# Side-chain swaps in a nanobody against a fucolectin domain

The target was a fucolectin tachylectin-4 pentraxin-1 domain-containing protein from Euteleosteomorpha.

Target sequence: FLFLYFFFLNVSYTGYPLPNVALKGEATQSSTLSFATASKAIDGRRNSFYSDGFCSHTAKDETNPWWRVDLQRSFTITAVKVTNRGDCCAERLDGAEIRIGNSLENNGNNNPRCASISHINAGKTYTFQCDGGSMEGRFVNVFLPGQKKTLTLCEVEVYAAPQNGNQNPR

Starting nanobody, numbered sequentially along the chain: EVQLVESGGGLVQPGGSLRLSCAASGYTSGIILMGWYRQAPGKGREFVAAINRGGKTFYADSVKGRFTISRDNSKNTVYLQMNSLRAEDTAVYYCAADDPYSSVDLYWGQGTQVTVSS

Folding the sequences together gives this model.
């Protein structure tokens, strides 16, 4: 019995999803309004009241604002979850892009696009699976192109495939 | 419109204390946060402290344990008690108010000078 259990643990697809890898990441953003530093978006809480200190927030009316988490190493990213603010202004996130890659060129905003955010209802968390399937990246950006944009993120969660280098077949 | 009127700045020796006040008037019902920023010569404005409608407070790391923000909802007034002042606290201190439905970034007061010098 234990011998059979041991053999099943060595199957290439027996890994289970990693927990939210953004929690141990290091967040930055293009600008910061008051206390709303980038790390508020990776604190593990989906609380959506900006005025209670649970959200990151750029300066208002910025050109091309962005938020980025450095996951500290490259992952095969399978999903990104984004929680929008719930106290107002849900439309501000419309048109944002989730970008995933290994480059810091243009603050990581030139990395390949995983998905576009058409809209997230106030206070809700939406799941984004990349348009072309999973993507490899160390950096995950939420980039809001255009003029007079304001970027508020109450939580960004990043989920990745298991990383078993010698045991994970290609 | 929202108007912010600051008072309480001045000259103080290191280790001293000052209390700043900011009274808000006009259309204040949309304000979700009030607080303080400061600007030292040659530097940008930096966040100091904020307080929400429910009384929850937020502080920059550089002022935690020395500065206390408080509010009087009946007067639409916030206060910044500044203790154990240091030379690096020298700046113009600006009251700020955040109304998320306003088209402006933040409402700002005129600023009040705080100088910490021996």
């Amino acid at each position: 019995f234990l011998f059979l259990y041991f053999f099943f643990l060595n199957v290439s697809y027996t890994g289970y999803p990693l927990p939210n890898v953004a929690l141990k990441g290091e967040a930055t953003q293009s600008s910061t309004l008051s206390f709303a530093t980038a790390s508020k978006a990776i604190d593990g809480r989906r609380n959506s009241f900006y005025s209670d200190g649970f959200c990151s927030h750029t300066a208002k009316d910025e050109t091309n604002p962005w938020w980025r988490v450095d996951l500290q190493r490259s992952f095969t990213i399978t999903a990104v979850k984004v929680t929008n603010r719930g106290d107002c202004c849900a439309e501000r996130l419309d048109g944002a892009e989730i970008r995933i890659g290994n480059s810091l060129e243009n603050n990581g905003n030139n990395n390949p696009r995983c998905a576009s955010i058409s809209h997230i209802n106030a206070g809700k968390t939406y799941t984004f699976q990349c348009d072309g399937g999973s993507m490899e990246g160390r950096f995950v950006n939420v980039f809001l192109p255009g003029q007079k944009k304001t970027l508020t993120l109450c939580e960004v969660e990043v989920y990745a495939a298991p990383q078993n280098g010698n045991q994970n077949p290609r | 419109e929202v108007q912010l009127v600051e008072s309480g700045g001045g000259l103080v020796q290191p280790g001293g204390s000052l209390r700043l006040s900011c009274a808000a008037s006009g259309y204040t019902s949309g304000i979700i946060l009030m607080g303080w920023y400061r600007q030292a010569p040659g530097k940008g404005r930096e966040f100091v402290a904020a307080i929400n409608r429910g009384g929850k407070t937020f502080y920059a790391d550089s002022v935690k344990g020395r500065f206390t923000i408080s509010r009087d909802n009946s007067k639409n007034t916030v206060y910044l008690q500044m203790n154990s002042l240091r030379a690096e606290d020298t700046a113009v201190y600006y009251c700020a108010a955040d109304d998320p439905y306003s088209s402006v970034d933040l409402y700002w007061g005129q600023g009040t000078q705080v100088t910490v010098s021996s």

Every structure and binding outcome here is a prediction from a modeled interface, and none was measured.

## L33P/F58L/Y101P

The binder's L33 lay against target F35, Y50 and S51, its F58 against target F35, D52 and G53, and its Y101 against target C88. When the swaps were introduced into the starting design, the initial baseline, predicted binding was greatly weakened. No reliable pose emerged. Losing two aromatic rings while adding two backbone-restricting prolines may have disturbed the fit.

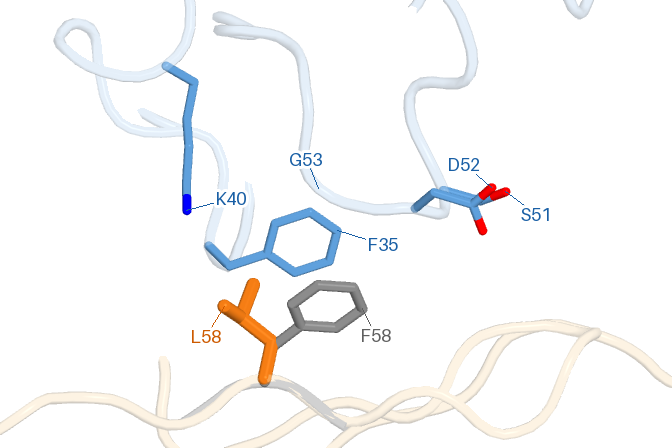
F58L overlaid on the baseline pose near target F35, D52 and G53, with the old side chain gray, the new one orange and target residues blue. Dashes in these pictures mark polar contacts in a single prediction; the text counts only contacts that most of the models share.

## N52T/F58W/D105E

Besides F58, this candidate changed the binder's N52, which hydrogen-bonded to target D52 and the S51 backbone, and its D105, which contacted target K60. So edited, the binder was expected to bind far less strongly. Its placement was uncertain. Each swap kept the general chemistry but altered size or reach, suggesting that shape mattered.

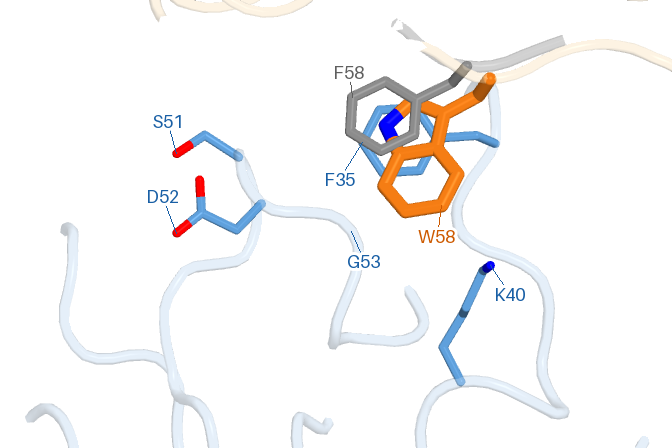
F58W near target F35, D52 and G53.

## D98E/S103E/L106P

The binder's D98 formed a salt bridge with target K60, S103 grazed target D61, and L106 rested on target L33. The predicted effect was a large loss of affinity, with no dependable complex. An added acid near target D61 or a proline stiffening CDR3 could have been responsible, but the swaps were not separated.

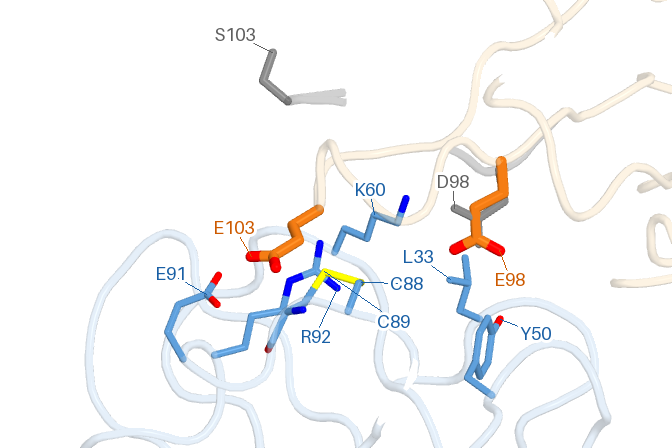
D98E/S103E overlaid on the baseline pose near target L33, Y50 and K60.

## N52Y/F58Y/D98S

These swaps replaced the binder residues that met target S51 and D52, F35, and K60, respectively. The modeled complex was likely much looser than the baseline's, and its geometry was unresolved. A bulky tyrosine at binder position 52 may not have fitted where a small amide had made hydrogen bonds.

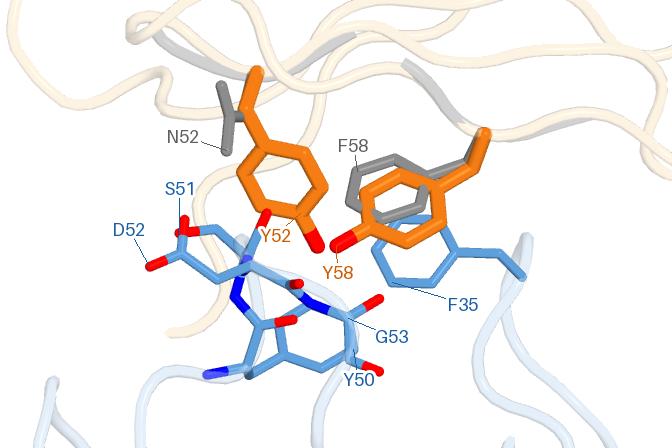
F58Y/N52Y overlaid on the baseline pose near target F35, S51 and D52.

## L33S/N52D/S103A

The binder's L33 and N52 both touched target S51, while S103 lay at the margin by target D61. With these swaps, computed binding fell sharply and no convincing pose remained. Serine offered little surface to target F35 and Y50, and the new aspartate may have repelled the target's D52.

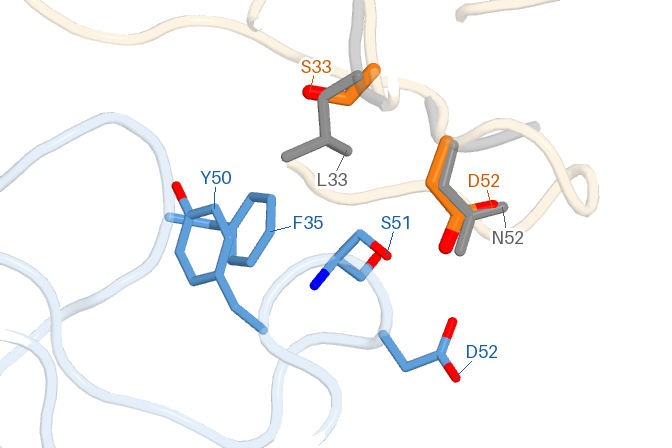
L33S/N52D overlaid on the baseline pose near target F35, Y50 and D52.

## F58E/D98L/V104W

The binder's F58 adjoined target D52, D98 paired with target K60, and V104 brushed that same lysine. The edited binder was predicted to bind much more weakly and could not be placed reliably. Trading a ring for a carboxylate beside an acidic target residue was one plausible cause.

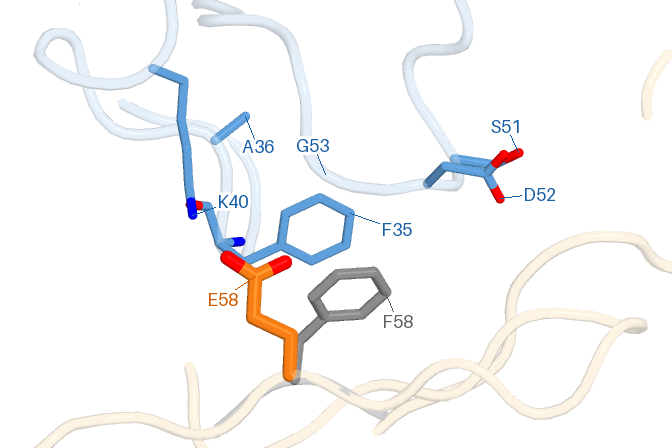
F58E overlaid on the baseline pose near target F35, D52 and G53.

## I32V/L106S

The binder's I32 leaned on target Y50 and S51, and L106 on target L33. The pair was predicted to be strongly affinity-reducing, leaving no trustworthy pose. Both side chains became smaller, but the contacts did not reveal which change mattered.

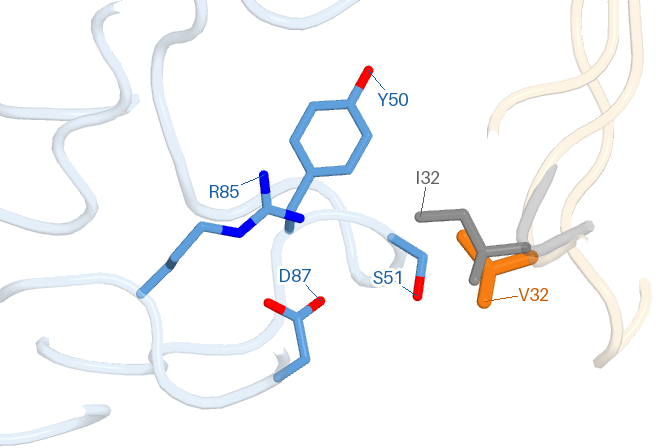
I32V near target Y50 and S51.

## I32G/L33A

These CDR1 neighbors together covered target F35, Y50 and S51. The candidate's modeled complex was likely far looser than the baseline's, with no settled arrangement. Glycine and alanine probably left too little nonpolar surface to meet the target's aromatic rings.

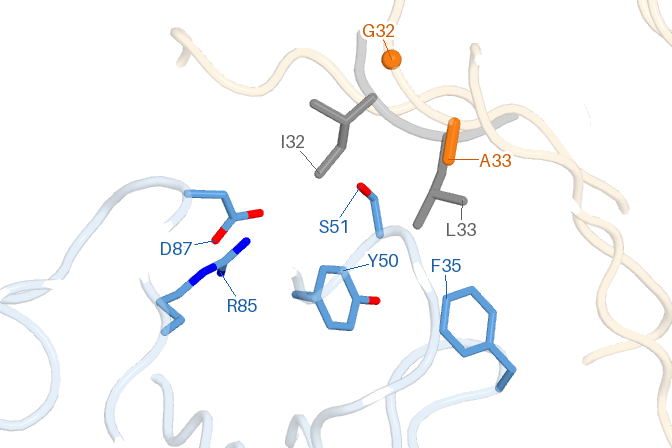
L33A/I32G overlaid on the baseline pose near target F35, Y50 and S51.

## K56R/D99Q

The binder's K56 hydrogen-bonded to the backbone of target D52, and D99 used its own backbone to bond with target K60. When both were swapped, predicted binding was essentially unchanged, and the baseline stayed. Both bonds survived, probably because arginine remained a donor and the other bond needed no particular side chain. R56 also reached target F54, although it approached the like charge of target R45.

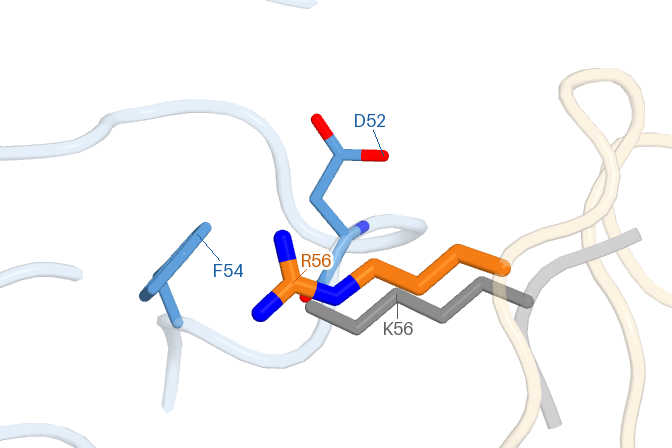
K56R near target D52 and F54.

## I32L/F58T/Y101F

The binder's I32 contacted target Y50 and S51, F58 spanned target F35, D52 and G53, and Y101 met target C88. This candidate was expected to bind less strongly. L32 and F101 made only glancing contacts, T58 retained just target F35, and binder K56 lost its bond to target D52. New hydrogen bonds elsewhere, including one from binder D98 to target Y50, apparently did not offset the poorer packing.

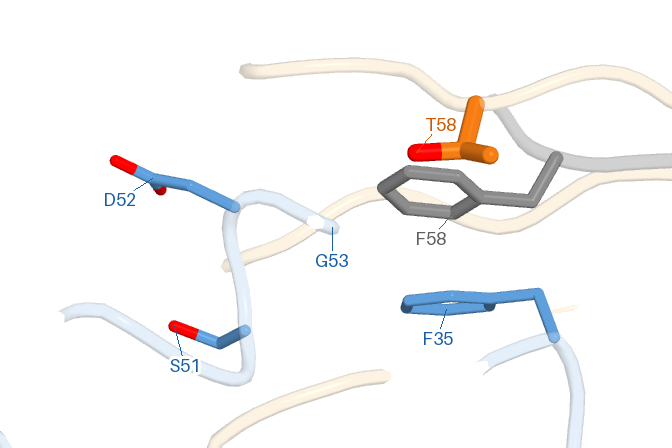
F58T near target F35, D52 and G53.

## I32H/N52Y

The binder's I32 and N52 both bordered target S51. The computed effect was a steep drop in affinity, without a credible pose. Two rings may have crowded a region that had accommodated an aliphatic side chain and a small amide.

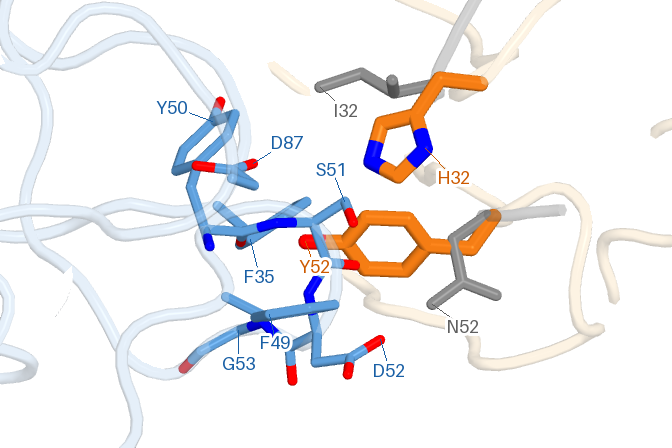
N52Y/I32H overlaid on the baseline pose near target Y50, S51 and D52.

## P100D/D105P/L106P

The binder's P100 touched target C88 and bonded through its backbone to target R92, while D105 met target K60 and L106 met target L33. The complex was predicted to be much looser, and its pose was unreliable. Consecutive prolines, which lack backbone hydrogen-bond donors, may have distorted the end of CDR3.

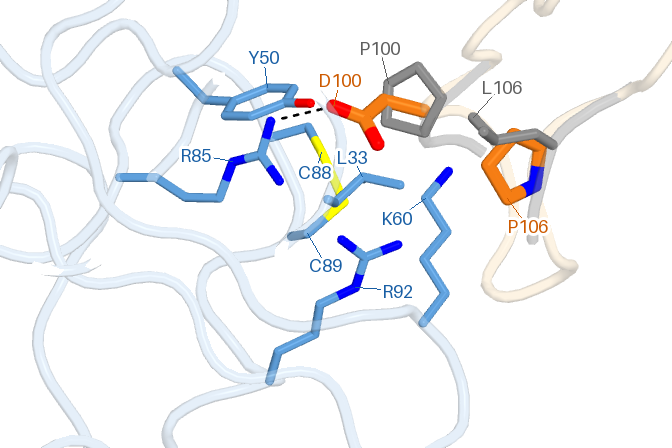
P100D/L106P near target L33, R85, C88 and R92.

## D98R/V104E

Both binder positions faced target K60, D98 through a salt bridge and V104 only lightly. With these swaps, modeled binding was severely weakened and no clear pose was found. Arginine at 98 would have placed a positive charge beside the lysine, a likely penalty.

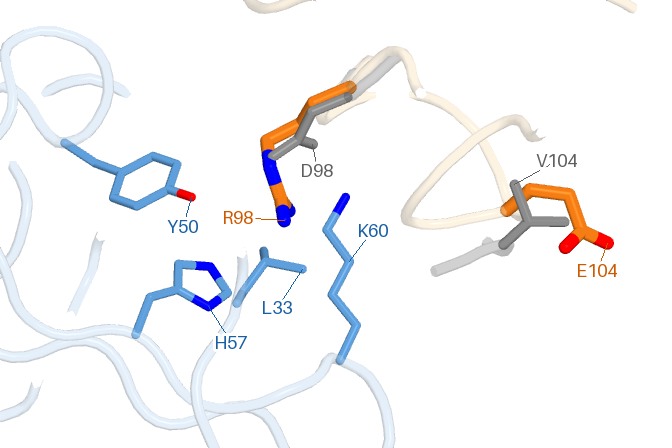
D98R/V104E overlaid on the baseline pose near target Y50 and K60.

## P100D/S103P/L106N

The binder's P100 sat against target C88, S103 skirted target D61, and L106 lay on target L33. The edited binder was predicted to bind more strongly, and it became the baseline.

D100 kept proline's contacts with target C88 and R92 and added a salt bridge to target R85. P103 and N106 touched the target only lightly, but binder D105 gained contact with target L33 and A59. Binder I32, L33 and N52 lost packing against target S51. The salt bridge was a plausible contributor, although P100D was never tested alone and had not rescued the candidate with prolines at 105 and 106.

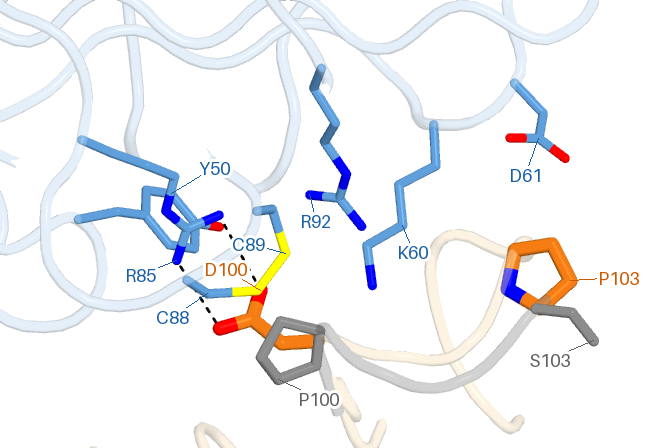
P100D/S103P near target K60, D61, R85 and C88.

## D100R/D105V

In the new baseline, binder D100 paired with target R85, and D105 bonded to the backbone of target K60. These swaps were predicted to reduce affinity greatly, and the pose became uncertain. Arginine probably clashed in charge with target R85 and R92, while valine's side chain could not hydrogen-bond.

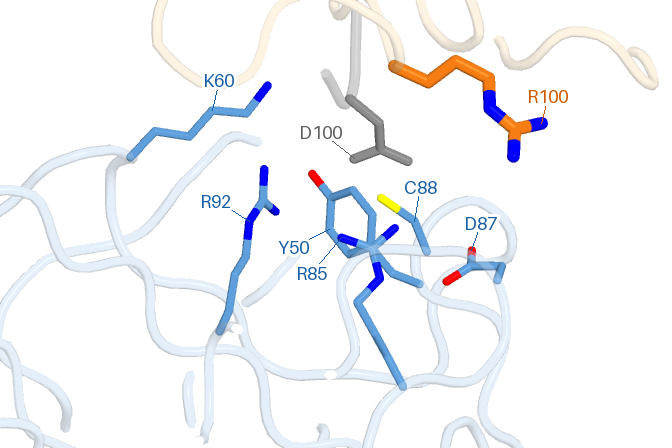
D100R overlaid on the baseline pose near target R85, C88 and R92.

## F58Y/S102D/V104I

The binder's F58 still covered target F35, D52 and G53, while S102 and V104 skimmed target K60. The modeled complex was likely far looser than the baseline's, with no dependable orientation. The earlier contacts offered no clear explanation, though every candidate that replaced F58 had fared worse.

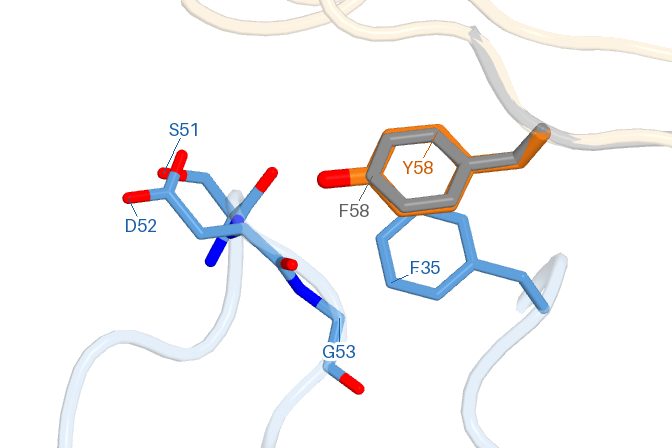
F58Y overlaid on the baseline pose near target F35, D52 and G53.

## T28I/D98E

The binder's T28 had no persistent target contact, and D98 still formed its salt bridge with target K60. When these swaps entered the baseline, predicted binding was greatly improved, and both were kept.

I28 also made no lasting contact. E98 gave up the salt bridge, instead lying against target L33 and hydrogen-bonding to target S34 and Y50, while binder L33 regained target S51. Glutamate's extra methylene probably supplied the reach, although an indirect contribution from T28I could not be excluded. D98E had fared badly with S103E/L106P on the starting design, so its value appeared to depend on context.

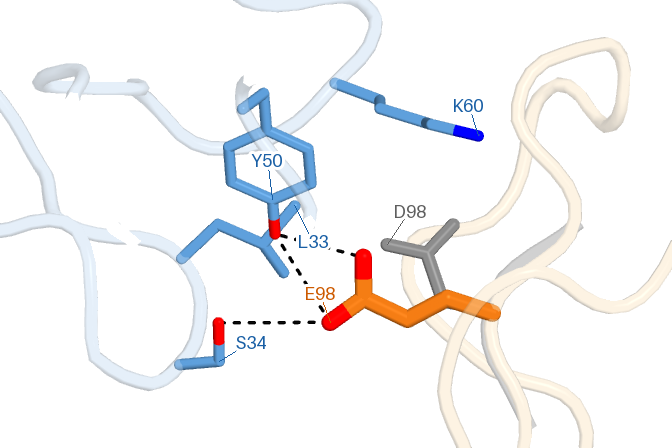
D98E near target L33, S34, Y50 and K60.

## The resulting design and the target's preferences

The best design carried T28I/D98E/P100D/S103P/L106N. Its modeled interface was confident, and its predicted binding was far better than the starting design's.

Final sequence: EVQLVESGGGLVQPGGSLRLSCAASGYISGIILMGWYRQAPGKGREFVAAINRGGKTFYADSVKGRFTISRDNSKNTVYLQMNSLRAEDTAVYYCAAEDDYSPVDNYWGQGTQVTVSS

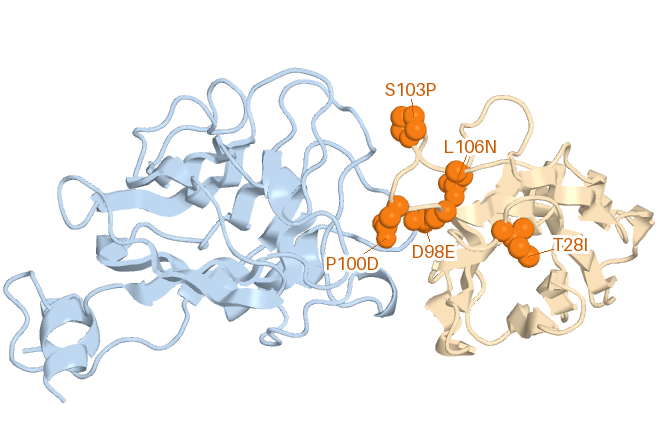
The whole final complex, with the target pale blue, the binder pale orange and side chains that differ from the start as orange spheres.

The predictions favored nonpolar cover for target F35, Y50 and S51, supplied by binder I32, L33, F47, A50 and F58. They also favored keeping hydrogen-bonding side chains on the binder: Y37 for target S34, a compact N52 for target S51 and D52, and lysine or arginine at 56 for the target D52 backbone.

In CDR3, they favored glutamate at 98 to reach target S34 and Y50, and aspartate at 100 to pair with target R85. Binder Y101 lay against target C88, and D105 bonded to the backbone of target K60. That lysine was also held by the binder's backbone at 99, 100 and 102, suggesting that loop shape mattered alongside charge.

The predictions disfavored candidates that replaced binder I32, L33, N52 or F58, put positive charge at 98 or 100, or put proline at 101, 105 or 106. Because swaps always came in groups, these preferences were firmer for combinations than for any single residue.